# Reading a minibinder interface, edit by edit

The target is a receptor ligand binding region domain-containing protein from Rosaceae, possibly a single domain of it: MAAAAAAVENTKIPVNVGVVVDLDAPSGKTYLSCIKMALQDFYASHAHFNTRLVLHTRNSNQTVVGAAAAALDLIKNVEVQAILGPETSMQASFVVNLGDEAHVPIVSFSASVPL

The starting design is a 72-residue minibinder with three helices: SEITEEEIEERIDEFFKLFEKYAKKAGNKEVEKIVKNLHKSAKKVLKELYKKAKDGDKDALVKFKALDAIFL

Backbone model:
Amino acid sequence: MAAAAAAVENTKIPVNVGVVVDLDAPSGKTYLSCIKMALQDFYASHAHFNTRLVLHTRNSNQTVVGAAAAALDLIKNVEVQAILGPETSMQASFVVNLGDEAHVPIVSFSASVPL
Amino acid sequence: SEITEEEIEERIDEFFKLFEKYAKKAGNKEVEKIVKNLHKSAKKVLKELYKKAKDGDKDALVKFKALDAIFL
């Protein structure tokens, strides 16, 4: 029962990954639902993987400052190994700078932002 | 366990096929665009980190290993 569920979690290595997205927008909520379902299916077909992604989501509040604050919290307090997002090029340029200082890879929703 | 850059890329593509499937089922065009952009970014970041790490960039090596750990 509860012990069996805990044993499954204890045999896998959690990989903390941050998500910075606009949670006040319907697209942000839909994005999170889709990524969770995709992760469930991905691991269902790869049960042998030793690791499991653990998502930690923060709201960008549609601002550069909001995205930067979210990223800093994820880097400093959660100690994520990577960050997905943020959505805009201006938000992403600030978050990439934080990732560079902290040695955390940033995978933004904007393909135009340099590493 | 070490996997190749090609294997990591294949697993990224496999994951994003699932992600795009759910974005299409949701019928949200903005989410579909976000997922496509994230897919392109993930592959670009992987390739750039791999190249830099092979050239001796220690920061890139740390970041590449963080991405690699996802698929072990």
């Amino acid at each position: 029962m509860a012990a069996a569920a805990a044993a499954v979690e204890n045999t896998k290595i959690p990989v903390n990954v941050g998500v910075v997205v606009d949670l006040d927008a319907p697209s942000g909520k839909t994005y999170l639902s889709c990524i969770k379902m995709a992760l469930q299916d991905f691991y269902a077909s790869h049960a042998h993987f030793n690791t499991r992604l653990v998502l930690h989501t923060r709201n960008s509040n549609q601002t550069v400052v909001g995205a930067a604050a979210a990223a800093l919290d994820l880097i400093k307090n959660v100690e994520v190994q990577a960050i997905l997002g943020p959505e805009t090029s201006m938000q992403a340029s600030f978050v990439v700078n934080l990732g560079d200082e902290a040695h955390v890879p940033i995978v933004s929703f904007s393909a135009s932002v340099p590493l | 366990s070490e996997i190749t850059e090609e294997e990591i890329e294949e697993r990224i593509d496999e994951f994003f096929k699932l992600f795009e499937k759910y974005a299409k089922k949701a019928g949200n065009k903005e989410v579909e665009k976000i997922v496509k952009n994230l897919h392109k970014s993930a592959k670009k970041v992987l390739k750039e980190l791999y190249k830099k790490a092979k050239d001796g960039d220690k920061d890139a090596l740390v970041k590449f290993k963080a991405l690699d750990a996802i698929f072990l």

Binder helix 1 lies along the target helix running from Y31 to F42. Helix 2 meets target Y31 and V107 to F109, while helix 3 and the tail reach target H103 to P105 and N50 to L53.

All structures and binding outcomes here are computed, and none has been measured. Each mutant is compared with the parent, the best design so far, and edits always refer to the binder.

## 1. Y22N, V31N, I34H

Is the predicted effect of these edits on affinity enhancing, neutral or detrimental? Strongly detrimental. Binder Y22 covers target C34, M37 and A38 and hydrogen-bonds to D41; the shorter asparagine loses A38 and D41. Binder N31 keeps its neighbors, while H34 gains a hydrogen bond to target Y31 but loses F109. Reduced nonpolar coverage is a plausible cause.

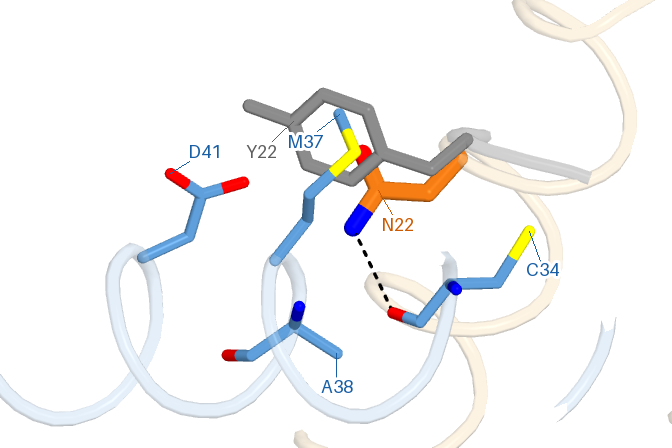
Y22N beside target C34, M37, A38 and D41, with the old side chain gray, the new one orange and target residues blue. Each close-up shows one of several predicted models, with close polar atoms joined by dashes; the text goes by what most predictions agree on, which may be fewer bonds.

## 2. A42V, E48V, A69T

Do these edits strengthen or weaken the modelled complex? They do neither, and the parent stays. Binder V42 rests against target V107, which alanine only grazes. Binder positions 48 and 69 keep their contacts with target L115 and T51. The T51 hydrogen bond uses the binder's backbone, so it can survive a side-chain swap.

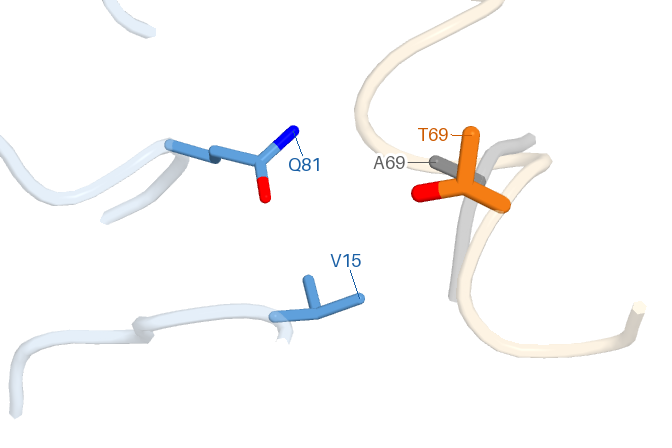
A69T near target V15 and Q81.

## 3. F19L, I34M, L72Q

Is this mutant predicted to bind more tightly or more loosely than the parent? More tightly, and it becomes the parent. Binder L19 gives up target Y31 but keeps C34, I35 and A38. Flexible M34 holds target Y31 and F109 and adds E87, while binder Q72 preserves the backbone bond to target N50. Binder V35 also settles against target Y31, so packing there may improve, though no edit can be credited alone.

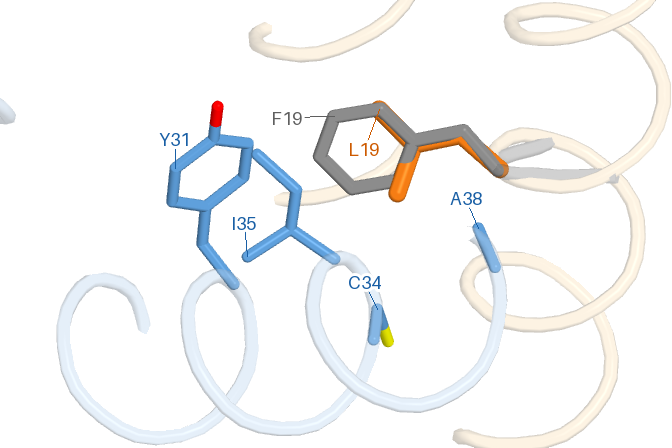
F19L among target Y31, C34, I35 and A38.

## 4. L38T, K63I, F71Y

How would you classify the predicted effect of these edits? Neutral. Binder T38 trades much of leucine's packing for a hydrogen bond to target Y31. Binder I63 loses the salt bridge to target D100, and Y71 lets go of target F42. Either these contacts are dispensable, or new ones, such as binder S41 against target V107, compensate.

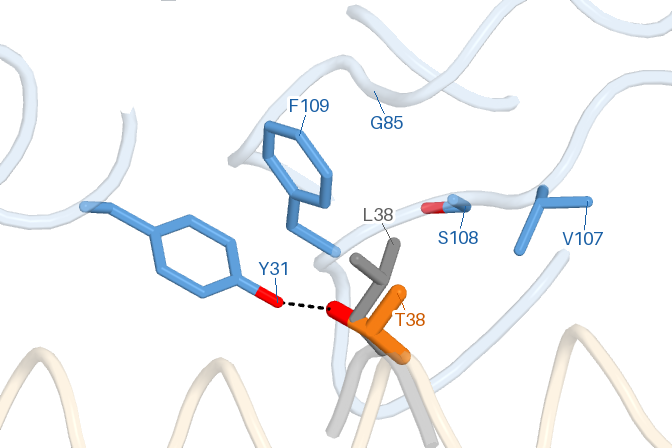
L38T with target Y31, V107, S108 and F109.

## 5. E14D, K63R, Q72L

Is the complex expected to become stronger or weaker? Neither. Shorter binder D14 loses its hydrogen bond to target H46, while R63 preserves the positive charge paired with target D100. Binder position 72 bonds to target N50 through its backbone with either side chain, which suggests Q72 contributes little to the earlier gain.

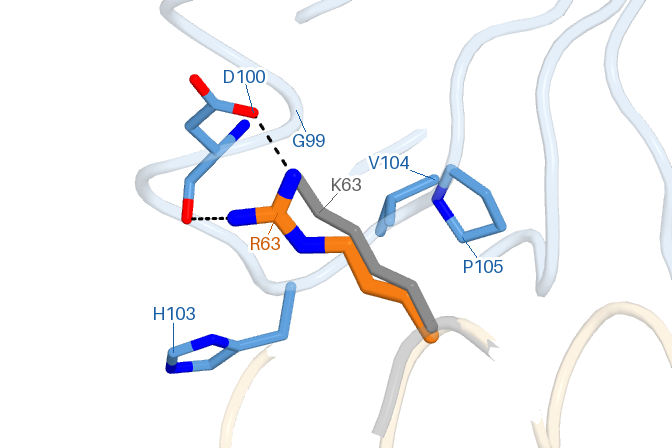
K63R beside target D100, H103, V104 and P105.

## 6. R11L, Y22R, F71N

Relative to the parent, is this a tighter or a looser predicted binder? Looser. Binder R22 forms a salt bridge with target D41 but loses A38, and binder K21 loses its own bridge to that aspartate. Binder L11 exchanges target H46 for F49, and N71 leaves target F42. One charge pair merely replaces another, while the loss of two aromatic rings probably costs packing.

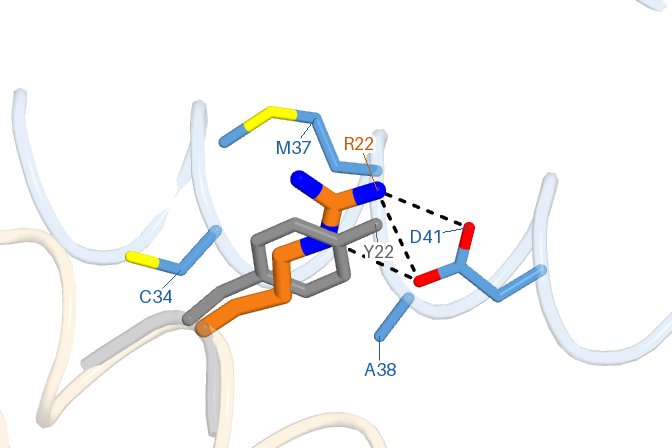
Y22R beside target C34, M37, A38 and D41.

## 7. D59A, L67K, F71E

Do the predictions class these edits as enhancing, neutral or detrimental? Strongly detrimental, and the binder shifts on the target. Binder A59 escapes the like charge of target D100 but loses the hydrogen bond to H103. Binder K67 and E71 abandon target P105 and F42. Putting charges where nonpolar side chains meet nonpolar surfaces may unseat helix 3.

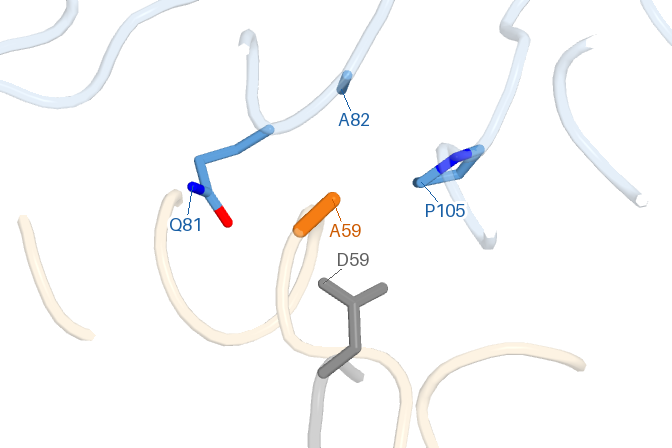
D59A near target Q81, A82 and P105, with the old binder overlaid on the new pose.

## 8. E14L, V31N, F71Q

Does this combination strengthen or weaken the predicted complex? It weakens it. Binder L14 cannot hydrogen-bond to target H46, and Q71 loses target F42. Binder N31 bonds to target Y31 but leaves T30. Contacts like those at binder positions 14 and 71 also disappear in neutral mutants, so suspicion falls on V31N, common to two weaker ones.

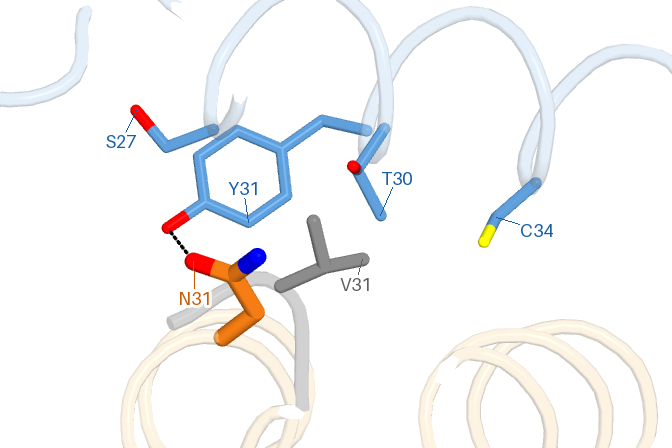
V31N with target S27, T30, Y31 and C34.

## 9. F15R, N37H

Should this mutant bind more tightly or more loosely in the model? More loosely. Binder F15 fills a hydrophobic patch of target I35, A38, L39 and F42. Arginine keeps only F42 and hydrogen-bonds to target Y43, probably a poor exchange. Binder H37 also loses a hydrogen bond to the backbone of target F109, so the cost may be shared.

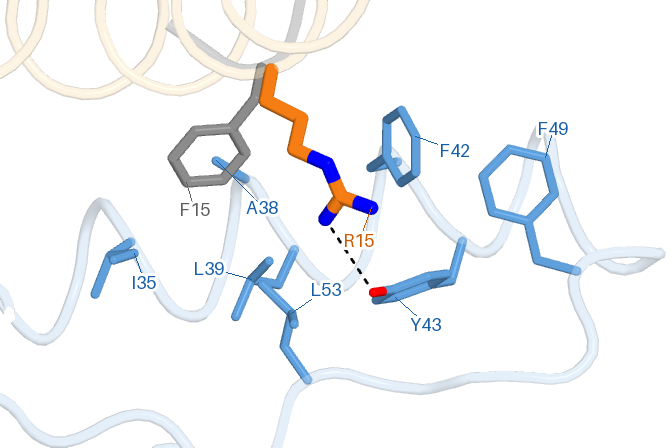
F15R near target I35, A38, L39, F42 and Y43.

## 10. L19M, L38Q, V45Q

What kind of effect do these edits have on computed affinity? A neutral one. Binder M19 keeps leucine's contacts and adds target Y31. Binder Q38 hydrogen-bonds to target Y31 and the V107 backbone, and Q45 to the target I106 backbone. These gains may be offset by lost packing on target L115 and the lost bond from binder S41 to target S108.

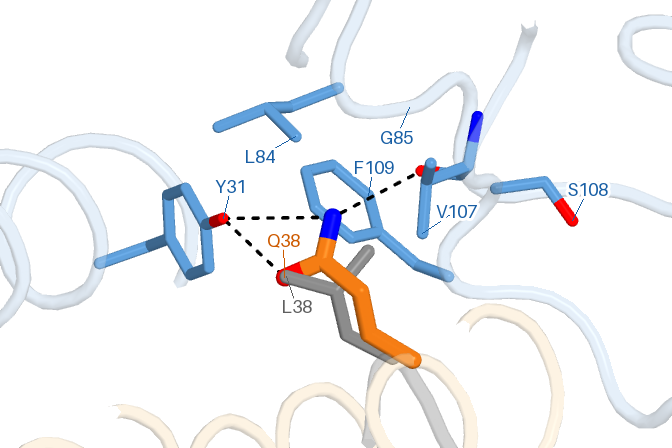
L38Q with target Y31, V107, S108 and F109.

## 11. D59E, K63Q

Do these edits make the modelled complex stronger or weaker? They leave it about the same. Binder E59 no longer sits close to the like charge of target D100, but loses its hydrogen bond to H103. Uncharged binder Q63 gives up the salt bridge while still touching target H103 and P105. Again, that bridge appears optional.

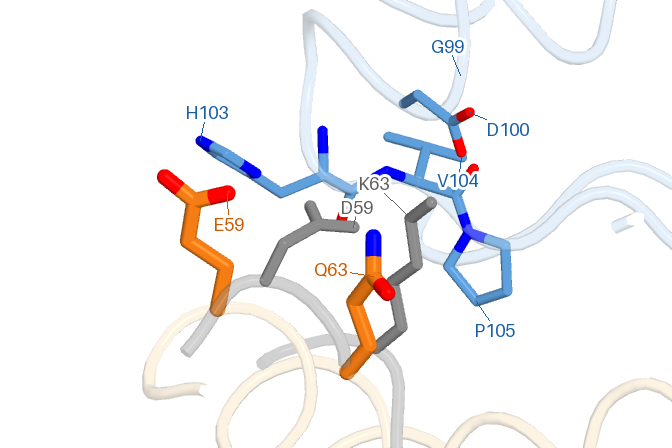
K63Q and D59E beside target D100, H103, V104 and P105.

## 12. A26M, L38F, A42Q

Is this mutant expected to be a tighter or a looser binder? Much looser. Binder M26 gains target T30, S33 and M37, F38 loses target Y31, and Q42 only brushes target L115. Elsewhere, binder F15 loses target I35 and F42. All three edits add bulk, which may keep the helices from seating properly.

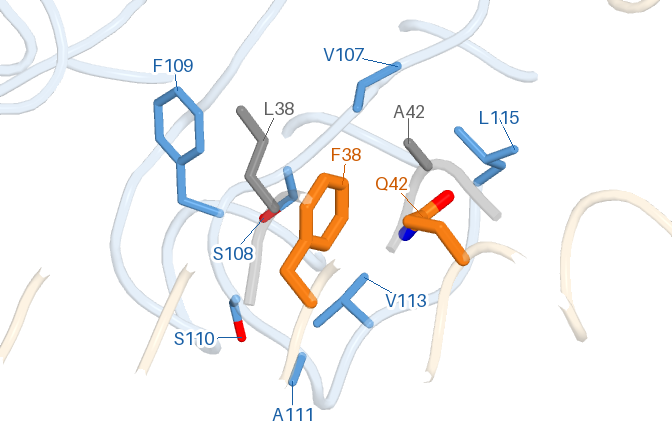
L38F and A42Q near target V107, S108, F109 and L115.

## 13. F15W, L38V, I70V

Are these edits predicted to be enhancing, neutral or detrimental? Strongly detrimental. Binder W15 loses target A38, V38 keeps only target F109, and V70 touches target V17 and L53 but lacks the backbone bond to T51. Similarly sized threonine is tolerated at binder position 38, so an oversized ring at 15 is a reasonable suspect.

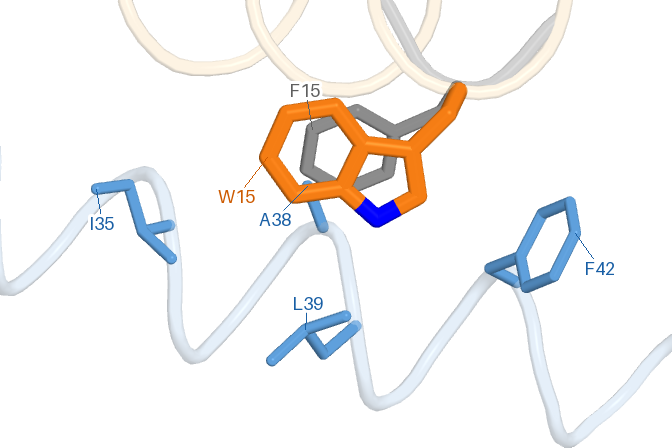
F15W against target I35, A38, L39 and F42.

## 14. K17P, L38G

Does this pair strengthen or weaken the computed complex? It strengthens it, and the mutant becomes the parent. Binder position 17 has no lasting target contact before or after, and G38 barely reaches the target. Yet binder L19, N37 and S41 gain target Y31, S110 and V107, respectively. Removing leucine may let the neighbors settle closer, but the contacts do not fully explain the result, and both new residues usually destabilize helices.

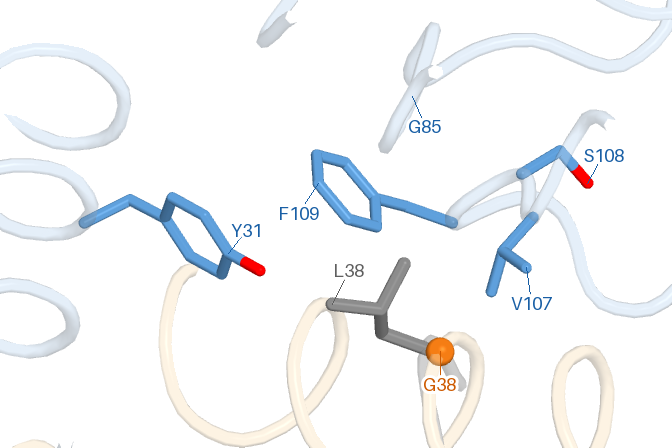
L38G near target Y31, V107, S108 and F109.

## 15. R11K, L19H

Against the new parent, is predicted binding tighter or looser? Neither; it roughly matches. Binder K11 lies on target F42 and F49 just as arginine does. Binder H19 retains target Y31, C34, I35 and A38 and adds a hydrogen bond to the I35 backbone. Position 19 seems to accept varied side chains that cover this patch.

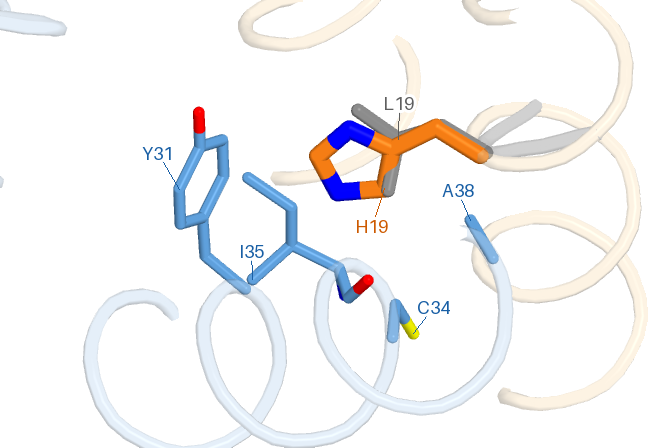
L19H among target Y31, C34, I35 and A38.

## 16. F15Y, K63L, F71L

How do these edits affect modelled affinity? They are strongly detrimental. Binder Y15 hydrogen-bonds to the backbone of target I35 but no longer packs against that residue. Binder L63 loses the bridge to target D100, and L71 loses target F42. A neutral mutant also lacks those last two contacts, so the likeliest problem is a hydroxyl in the hydrophobic patch.

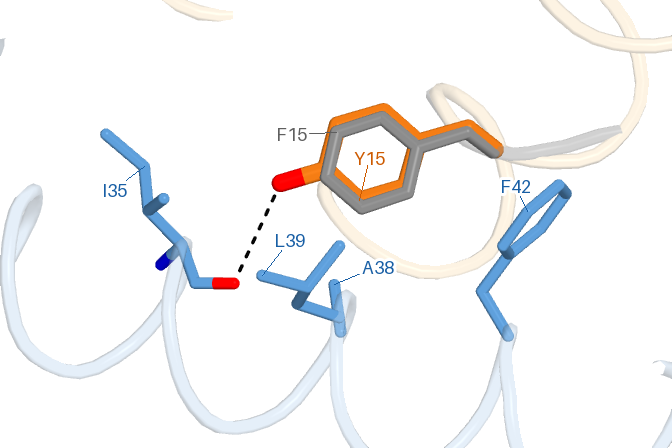
F15Y against target I35, A38, L39 and F42.

## 17. E30K, S41N, A69L

Do these edits strengthen or weaken the predicted complex? They strengthen it, and all three are kept. Binder K30 reverses a charge and forms a salt bridge with target E87. Binder N41 leaves target V107 but hydrogen-bonds to the S108 side chain and the S108 and S110 backbones, and touches V113. Binder L69 packs against target V15 and Q81. Any of these gains could contribute.

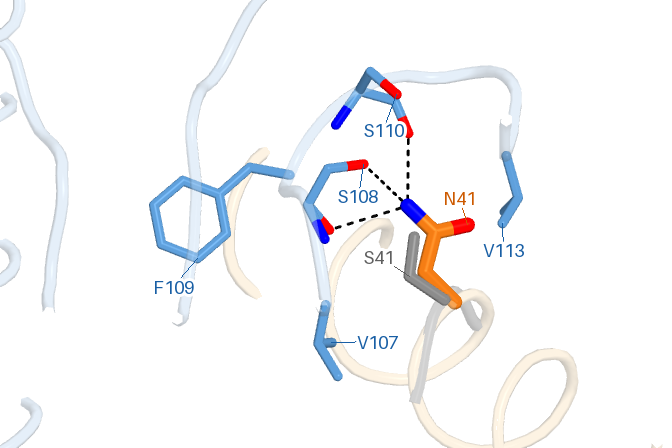
S41N with target V107, S108, F109, S110 and V113.

## What this target wants

The best design comes from mutant 17 and carries K17P, F19L, E30K, I34M, L38G, S41N, A69L and L72Q. It is predicted to bind far better than the start, with a confidently modelled interface.

Its sequence is: SEITEEEIEERIDEFFPLLEKYAKKAGNKKVEKMVKNGHKNAKKVLKELYKKAKDGDKDALVKFKALDLIFQ

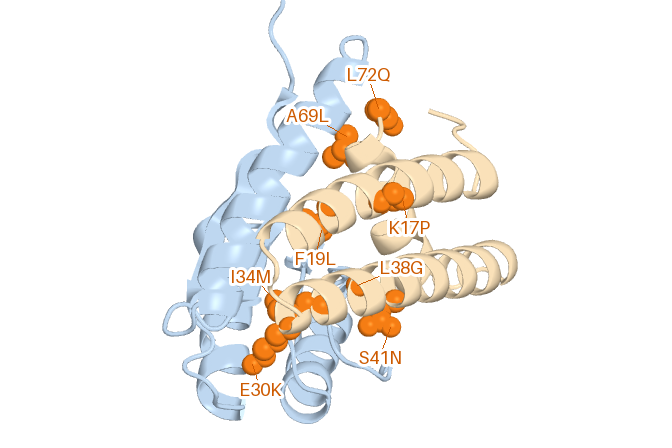
The final complex, with the target pale blue, the binder pale orange and side chains that differ from the start as orange spheres.

The predictions favor a nonpolar core on the target helix: binder F15 over target I35, A38, L39 and F42, binder Y22 spanning target C34 to D41, and binder V31 and M34 against target Y31. Every mutant replacing F15, Y22 or V31 is predicted to be weaker, although each carries other edits. Binder position 19 accepts leucine, methionine or histidine.

Around that core, they favor glycine at binder position 38, asparagine at 41 to meet the backbone of target S108 and S110, lysine at 30 facing target E87, and leucine at 69 against target V15. Binder position 63 tolerates several side chains, and 72 binds through its backbone.

They disfavor larger or more polar residues at binder position 15, added bulk at 26, 38 and 42 together, and charges at 67 and 71 together. Keeping an aromatic ring at 71 looks safest. On this target, a new hydrogen bond seldom seems to repay lost packing in the core.